Mutational analysis of a minibinder against a DUF3298 domain-containing protein

The target was a DUF3298 domain-containing protein from Mycobacteriaceae.

Target sequence: MSDGELPGGYRSGVTRIGAGGVAGRIVLLWYGKGAAHPNRSLGTVVIATRTATPVTVDDLYRDRSAALDRLRSLLPELDTTKRVYAADLTGTHFADAWLPTSAGLEVYVPVAHVAGDYAPVVVPWARIAAQLRPGMLERLRAD

Starting binder sequence: FNIFKYLRGIYRELVNTVERLKKIVAKEFGEEGPGTKMFEKLWMETVRARVKEAYDENKDNDPNAEDFDTIYAKLQQ

Here is the predicted structure of the unmutated complex.
């Protein structure tokens, strides 16, 4: 049950401990009764270390609607596995699962079950920096 | 098919994962620190959401399925 893994070796774990934050993901693999394919569920958590407070998508972007528009163009471009299509990035929740990494903002993009349920896509910090709230880039890149 | 037993397995595995991850975080925040408590709170909210997803996908496979809130309260006992 807790052996969940996304394609590419993404397992449950604490992915960052540092002055800029503590972050981690949980991945669960499960089967619906009679299902031909497993389902993968994923959740991420980011905590600002100094204040012990969550960092959410509402904290991340200065204008969430504009950031989502930017991500709709970036995520398909940056997805090396070719599973993410702009036409599938509908609504306001396709980038809710994210983690900071040294290379950039790692977004877990929902994709079809047959394509693995989530596609991790790293958006280099330089490509999204204009969309982040003031000070957020420095905080998220720390460590 | 017994949805309670199915969700109990999922719940227990997720809670074990949170306990392992909490120990790692406690090295930074301390076991009783507000950061460790916040981490656990957020992860347990994530656990509930993941169990809810499994419930929604499987509830129709058990004709005696209780509602989610009832099942989840039992899982937490």
């Amino acid at each position: 049950m807790s052996d969940g893994e996304l394609p590419g070796g993404y397992r449950s774990g604490v992915t960052r401990i540092g002055a800029g934050g503590v972050a981690g993901r949980i991945v669960l693999l499960w089967y619906g009764k009679g299902a031909a394919h497993p389902n993968r569920s994923l959740g991420t958590v980011v905590i600002a270390t100094r204040t012990a407070t969550p960092v959410t998508v509402d904290d991340l972007y200065r204008d969430r609607s504009a950031a989502l528009d930017r991500l709709r163009s970036l995520l398909p471009e940056l997805d090396t596995t070719k599973r993410v299509y702009a036409a599938d990035l509908t609504g306001t929740h396709f980038a809710d699962a994210w983690l900071p990494t040294s290379a950039g903002l790692e977004v877990y993009v929902p994709v079809a079950h047959v394509a693995g349920d989530y596609a991790p896509v790293v958006v280099p910090w330089a490509r999204i920096a204009a969309q982040l709230r003031p000070g957020m880039l420095e905080r998220l890149r720390a460590d | 098919f017994n949805i309670f037993k199915y969700l109990r397995g999922i719940y227990r595995e997720l809670v074990n994962t949170v306990e392992r991850l909490k120990k790692i975080v406690a090295k930074e925040f301390g076991e009783e620190g507000p950061g460790t408590k916040m981490f656990e709170k957020l992860w347990m909210e994530t656990v509930r959401a993941r169990v809810k997803e499994a419930y929604d996908e499987n509830k129709d496979n058990d004709p005696n399925a209780e509602d989610f809130d009832t099942i989840y309260a039992k899982l937490q006992q």

All structures and effects on binding described here came from computational prediction, and none was measured in a laboratory.

T17Y, in helix 1 of the binder, was predicted to impair binding relative to the starting design, which served as the initial reference. Neither protein could be placed reliably on the target, so contacts could not explain the cost of the larger side chain.

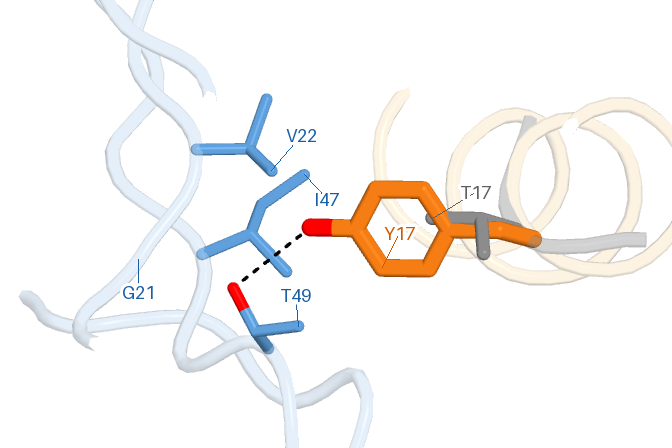
T17Y with target Gly21, Val22, Ile47 and Thr49, the old binder overlaid on the new pose (old side chain gray, new orange, target residues blue). Only one of the repeated predictions is pictured each time, with dashes for its possible hydrogen bonds; only those that persist from model to model count as bonds in the text.

L42F, in helix 2, was also predicted to impair binding. An aromatic ring replaced an aliphatic side chain, but the binding mode was uncertain with either.

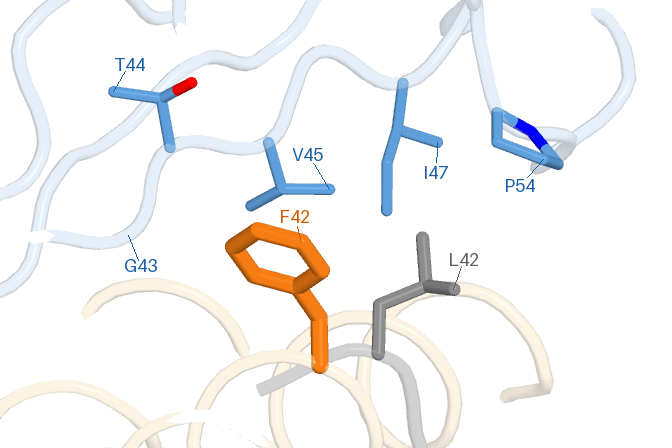
L42F with target Gly43, Thr44, Val45, Ile47 and Pro54.

T17N impaired predicted binding as well. The complex remained ill defined, although the result with a small polar residue suggested that bulk alone did not account for the sensitivity of position 17.

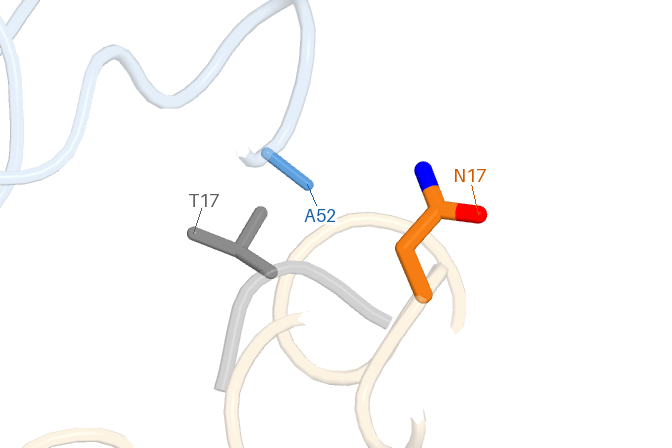
T17N with target Ala52, the old binder overlaid on the new pose.

F1M left predicted binding essentially unchanged. Exchanging hydrophobic residues at the binder's N-terminus did not settle its placement, and the starting design remained the reference.

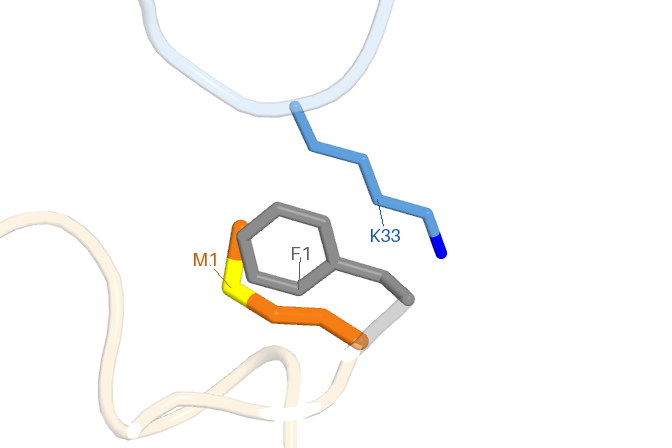
F1M with target Lys33.

A54V was predicted to improve binding greatly. The binder now adopted a well-defined pose, with Val54 of helix 2 resting against Trp30 on a target strand. Valine's two extra methyl groups probably supplied enough nonpolar surface against the indole ring to anchor the helix. This mutant became the reference.

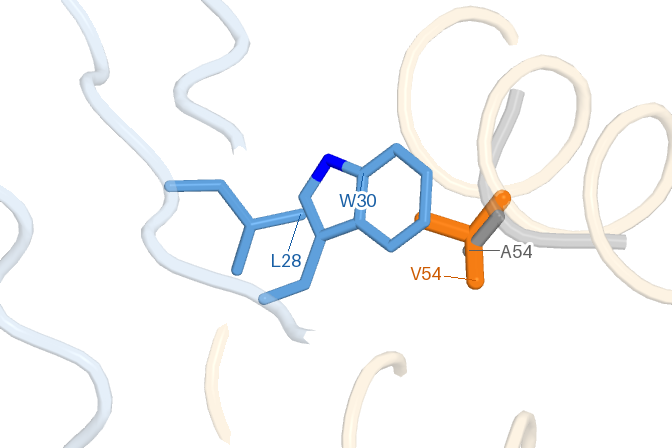
A54V with target Leu28 and Trp30.

R50A+V54D severely impaired predicted binding, and the defined pose was lost. In the reference, binder Arg50 lay against target Ser41 and Leu42 and hydrogen-bonded to the latter's backbone, while Val54 met target Trp30. Alanine could not supply that bond, and a charged aspartate was presumably a poor partner for the indole, but the pair did not reveal how much each mutation contributed.

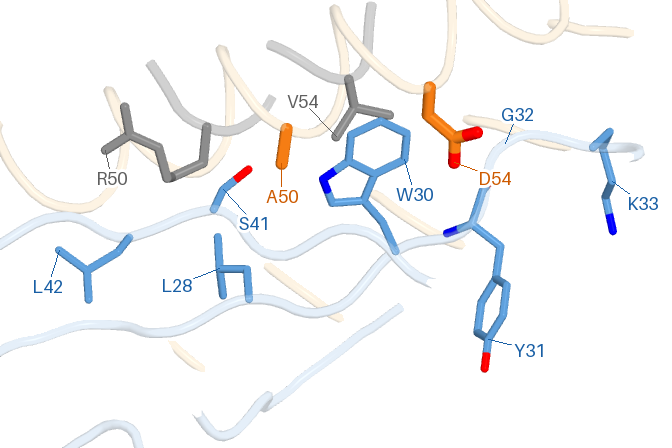
R50A+V54D with target residues including Trp30, Ser41 and Leu42.

L42Q+N58H had little effect on predicted binding and was not retained. Binder Gln42 kept leucine's contacts with target Val45, Ile47 and Pro54. Binder Asn58 had hydrogen-bonded to the backbone of target Lys33, whereas His58 bonded to that of Tyr31 and lay against Gly32 and Lys33 in the same loop. Both replacements thus appeared to fill much the same roles as the originals.

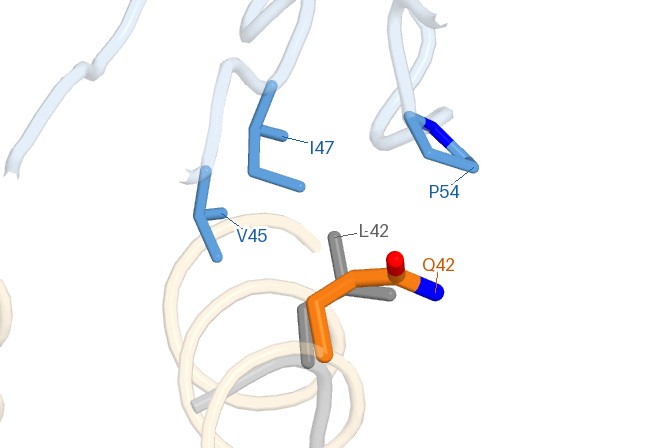
L42Q with target Val45, Ile47 and Pro54.

W43M was predicted to improve binding by a wide margin, and the mutant became the reference. Methionine at this helix 2 position touched the same target strand residues as tryptophan: Gly24, Arg25, Ile26 and Val45. New contacts formed elsewhere, between binder Val25 and target Val22 and between binder Phe39 and target Val45. The slimmer, flexible side chain may have let both helices settle closer to the sheet.

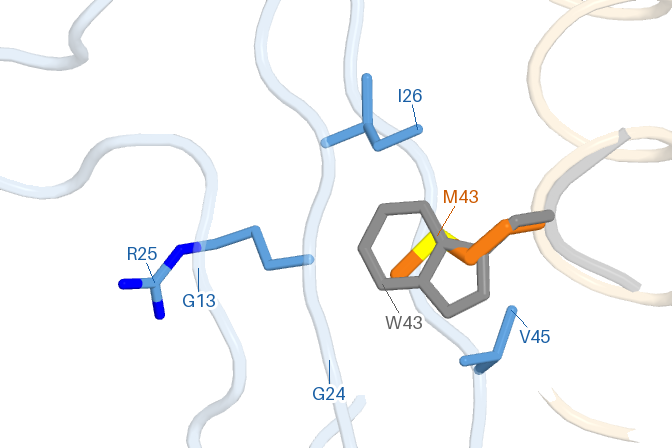
W43M with target Gly13, Gly24, Arg25, Ile26 and Val45.

T46Q+E57A improved predicted binding and was carried forward into the reference. Binder Gln46 kept threonine's contact with target Gly43 and added a hydrogen bond to the backbone of target Thr44. Ala57 touched target Trp30 as glutamate had, but without placing a charge beside the ring. Binder Leu14 and Thr17 also reached target Ile26, while Met43 lost contact with target Gly24 and Arg25. Either mutation could have contributed, and neither was tested alone.

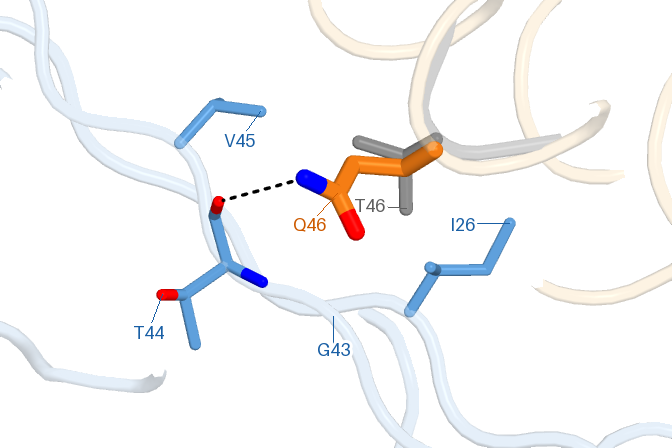
T46Q with target Ile26, Gly43, Thr44 and Val45.

E13S was predicted to leave binding about the same and was not kept. Glu13 in helix 1 had contacted target Met1 and Ser2, close to the like charge of Asp3, whereas serine only grazed these residues. Any relief of repulsion may have been offset by reduced packing and the loss of the bond from binder Gln46 to target Thr44.

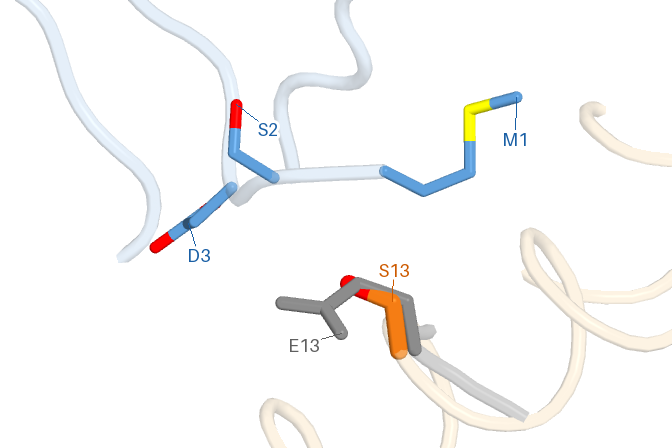
E13S with target Met1, Ser2 and Asp3.

L14V made no clear difference to predicted binding, so the reference stood. The shorter helix 1 side chain still met target Leu28 but no longer reached Ile26, which binder Thr17 also lost. Binder Gln46 picked up that contact while losing its hydrogen bond, and Met43 regained target Gly24 and Arg25, so helix 2 may have compensated.

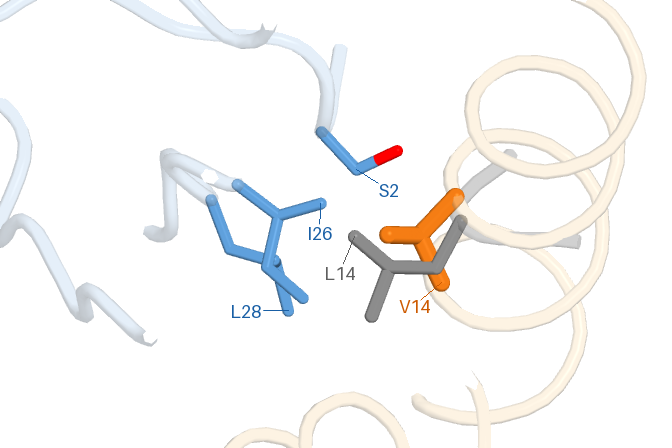
L14V with target Ser2, Ile26 and Leu28.

L42K was likewise neutral for predicted binding and was set aside. Lysine preserved the contacts with target Val45, Ile47 and Pro54, while contact with target Ile26 shifted from binder Leu14 and Thr17 to Gln46. Its methylene groups plausibly stood in for leucine while the charge faced solvent. A partly exposed site suited to flexible chains would also fit the glutamine and phenylalanine results, although phenylalanine was tested in a binder with no defined pose.

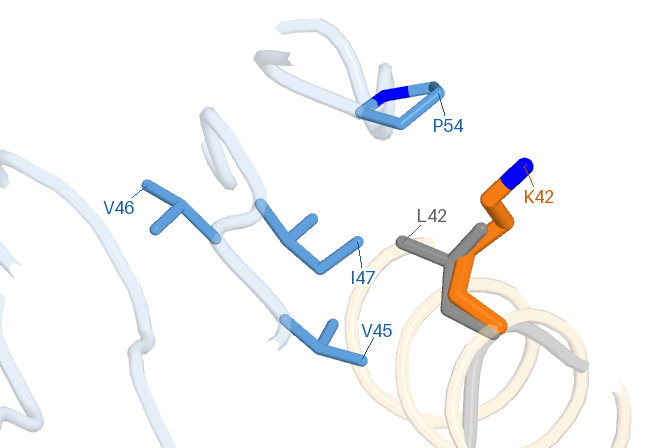
L42K with target Val45, Val46, Ile47 and Pro54.

Q46Y was predicted to impair binding severely. Tyrosine kept the contact with target Gly43, added Ile26 and Leu42, and replaced the hydrogen bond to Thr44 with bonds to the target backbone at Ser41, Leu42 and Gly43. However, binder Arg50 lost both its packing and its hydrogen bond with target Leu42, and binder Val25 lost target Ile17. The ring may have displaced Arg50, one helical turn away, at a cost that its own contacts did not repay.

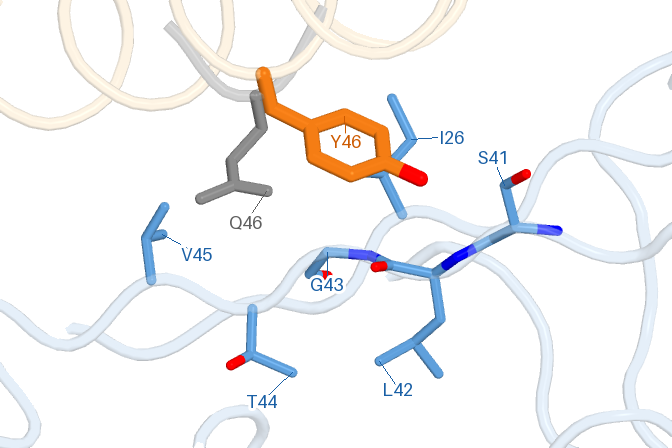
Q46Y with target Ile26 and Ser41 through Val45.

N61D neither improved nor impaired predicted binding appreciably. Asn61 in helix 2 had rested against target Lys33, which aspartate scarcely reached. No salt bridge formed despite the opposite charges, and asparagine was retained.

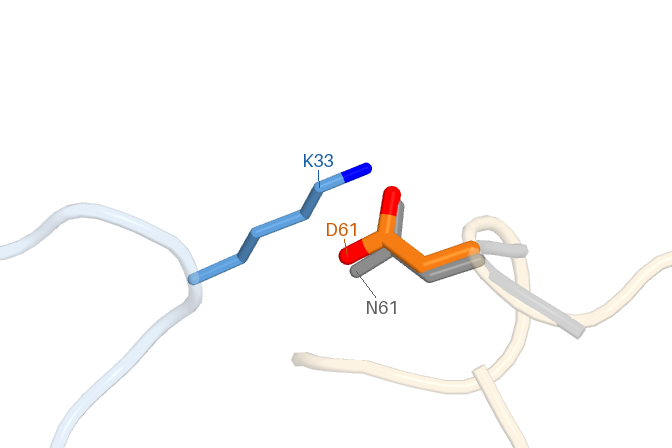
N61D with target Lys33.

With Y6A, predicted binding stayed close to that of the reference. Tyr6 in helix 1 had contacted target Met1 and hydrogen-bonded to the backbone of target Tyr31, whereas alanine made no persistent contact. The hydrogen bond from binder Thr17 to target Asp3 also disappeared. These interactions with target loops seemed to contribute little, and the mutation was not adopted.

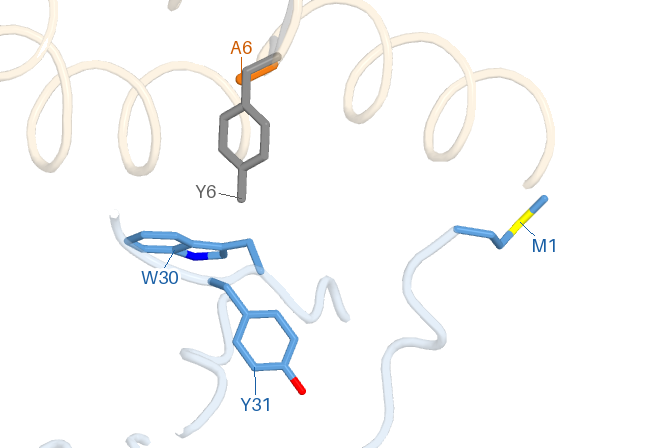
Y6A with target Met1, Trp30 and Tyr31.

V54I left predicted binding largely unaltered. Isoleucine met target Trp30 as valine had. Binder Leu21 gained target Ser12 and binder Met43 regained target Gly24 and Arg25, while binder Thr17 lost its bond to target Asp3. Valine apparently already offered enough surface to the ring, and it was kept.

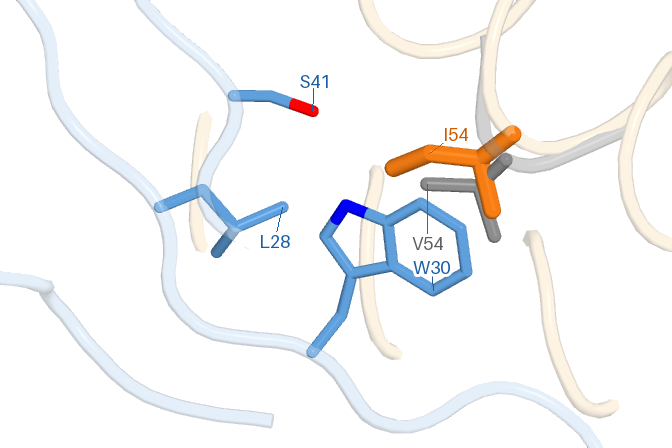
V54I with target Leu28, Trp30 and Ser41.

The best design overall was W43M+T46Q+V54-bearing with E57A, that is, the starting sequence with W43M+T46Q+A54V+E57A. It had a confidently modelled interface and was predicted to bind far better than the starting design.

Final binder sequence: FNIFKYLRGIYRELVNTVERLKKIVAKEFGEEGPGTKMFEKLMMEQVRARVKEVYDANKDNDPNAEDFDTIYAKLQQ

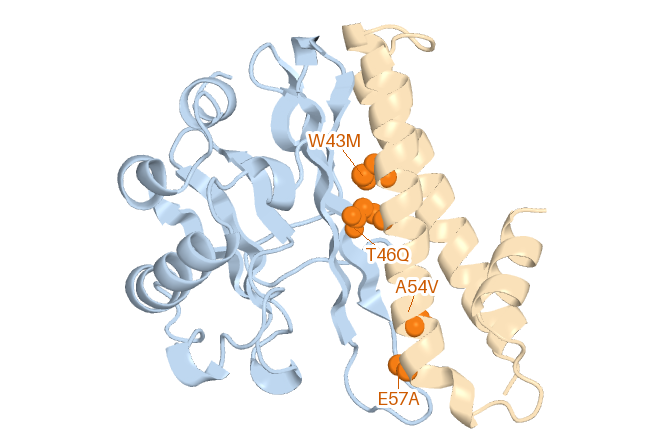
The final complex, with the target pale blue, the binder pale orange and side chains that differ from the start as orange spheres.

The predictions favored a binder that laid two helices across the target's largely hydrophobic strands. The clearest preferences were a branched aliphatic residue at binder position 54, either valine or isoleucine, against target Trp30, and methionine over tryptophan at position 43, against target Ile26 and Val45. Binder Gln46 and Ala57 were favored as a pair. Binder Arg50, bonded to the target backbone, appeared worth preserving, although it was never mutated alone. Binder Leu21, Ile24, Val25, Phe29, Met38 and Phe39 covered the surface around target Val14, Ile17, Val22 and Ile47, but their individual importance was untested.

Binder positions 6, 13, 14, 58 and 61 tolerated the replacements tried, and position 42 accepted long polar side chains. The predictions disfavored large aromatic residues at 43 and 46, alanine at 54 and the R50A+V54D combination, as well as phenylalanine at 42 and tyrosine or asparagine at 17 in the starting background. Overall, they favored side chains that fitted alongside their neighbors over those that merely made more contacts of their own.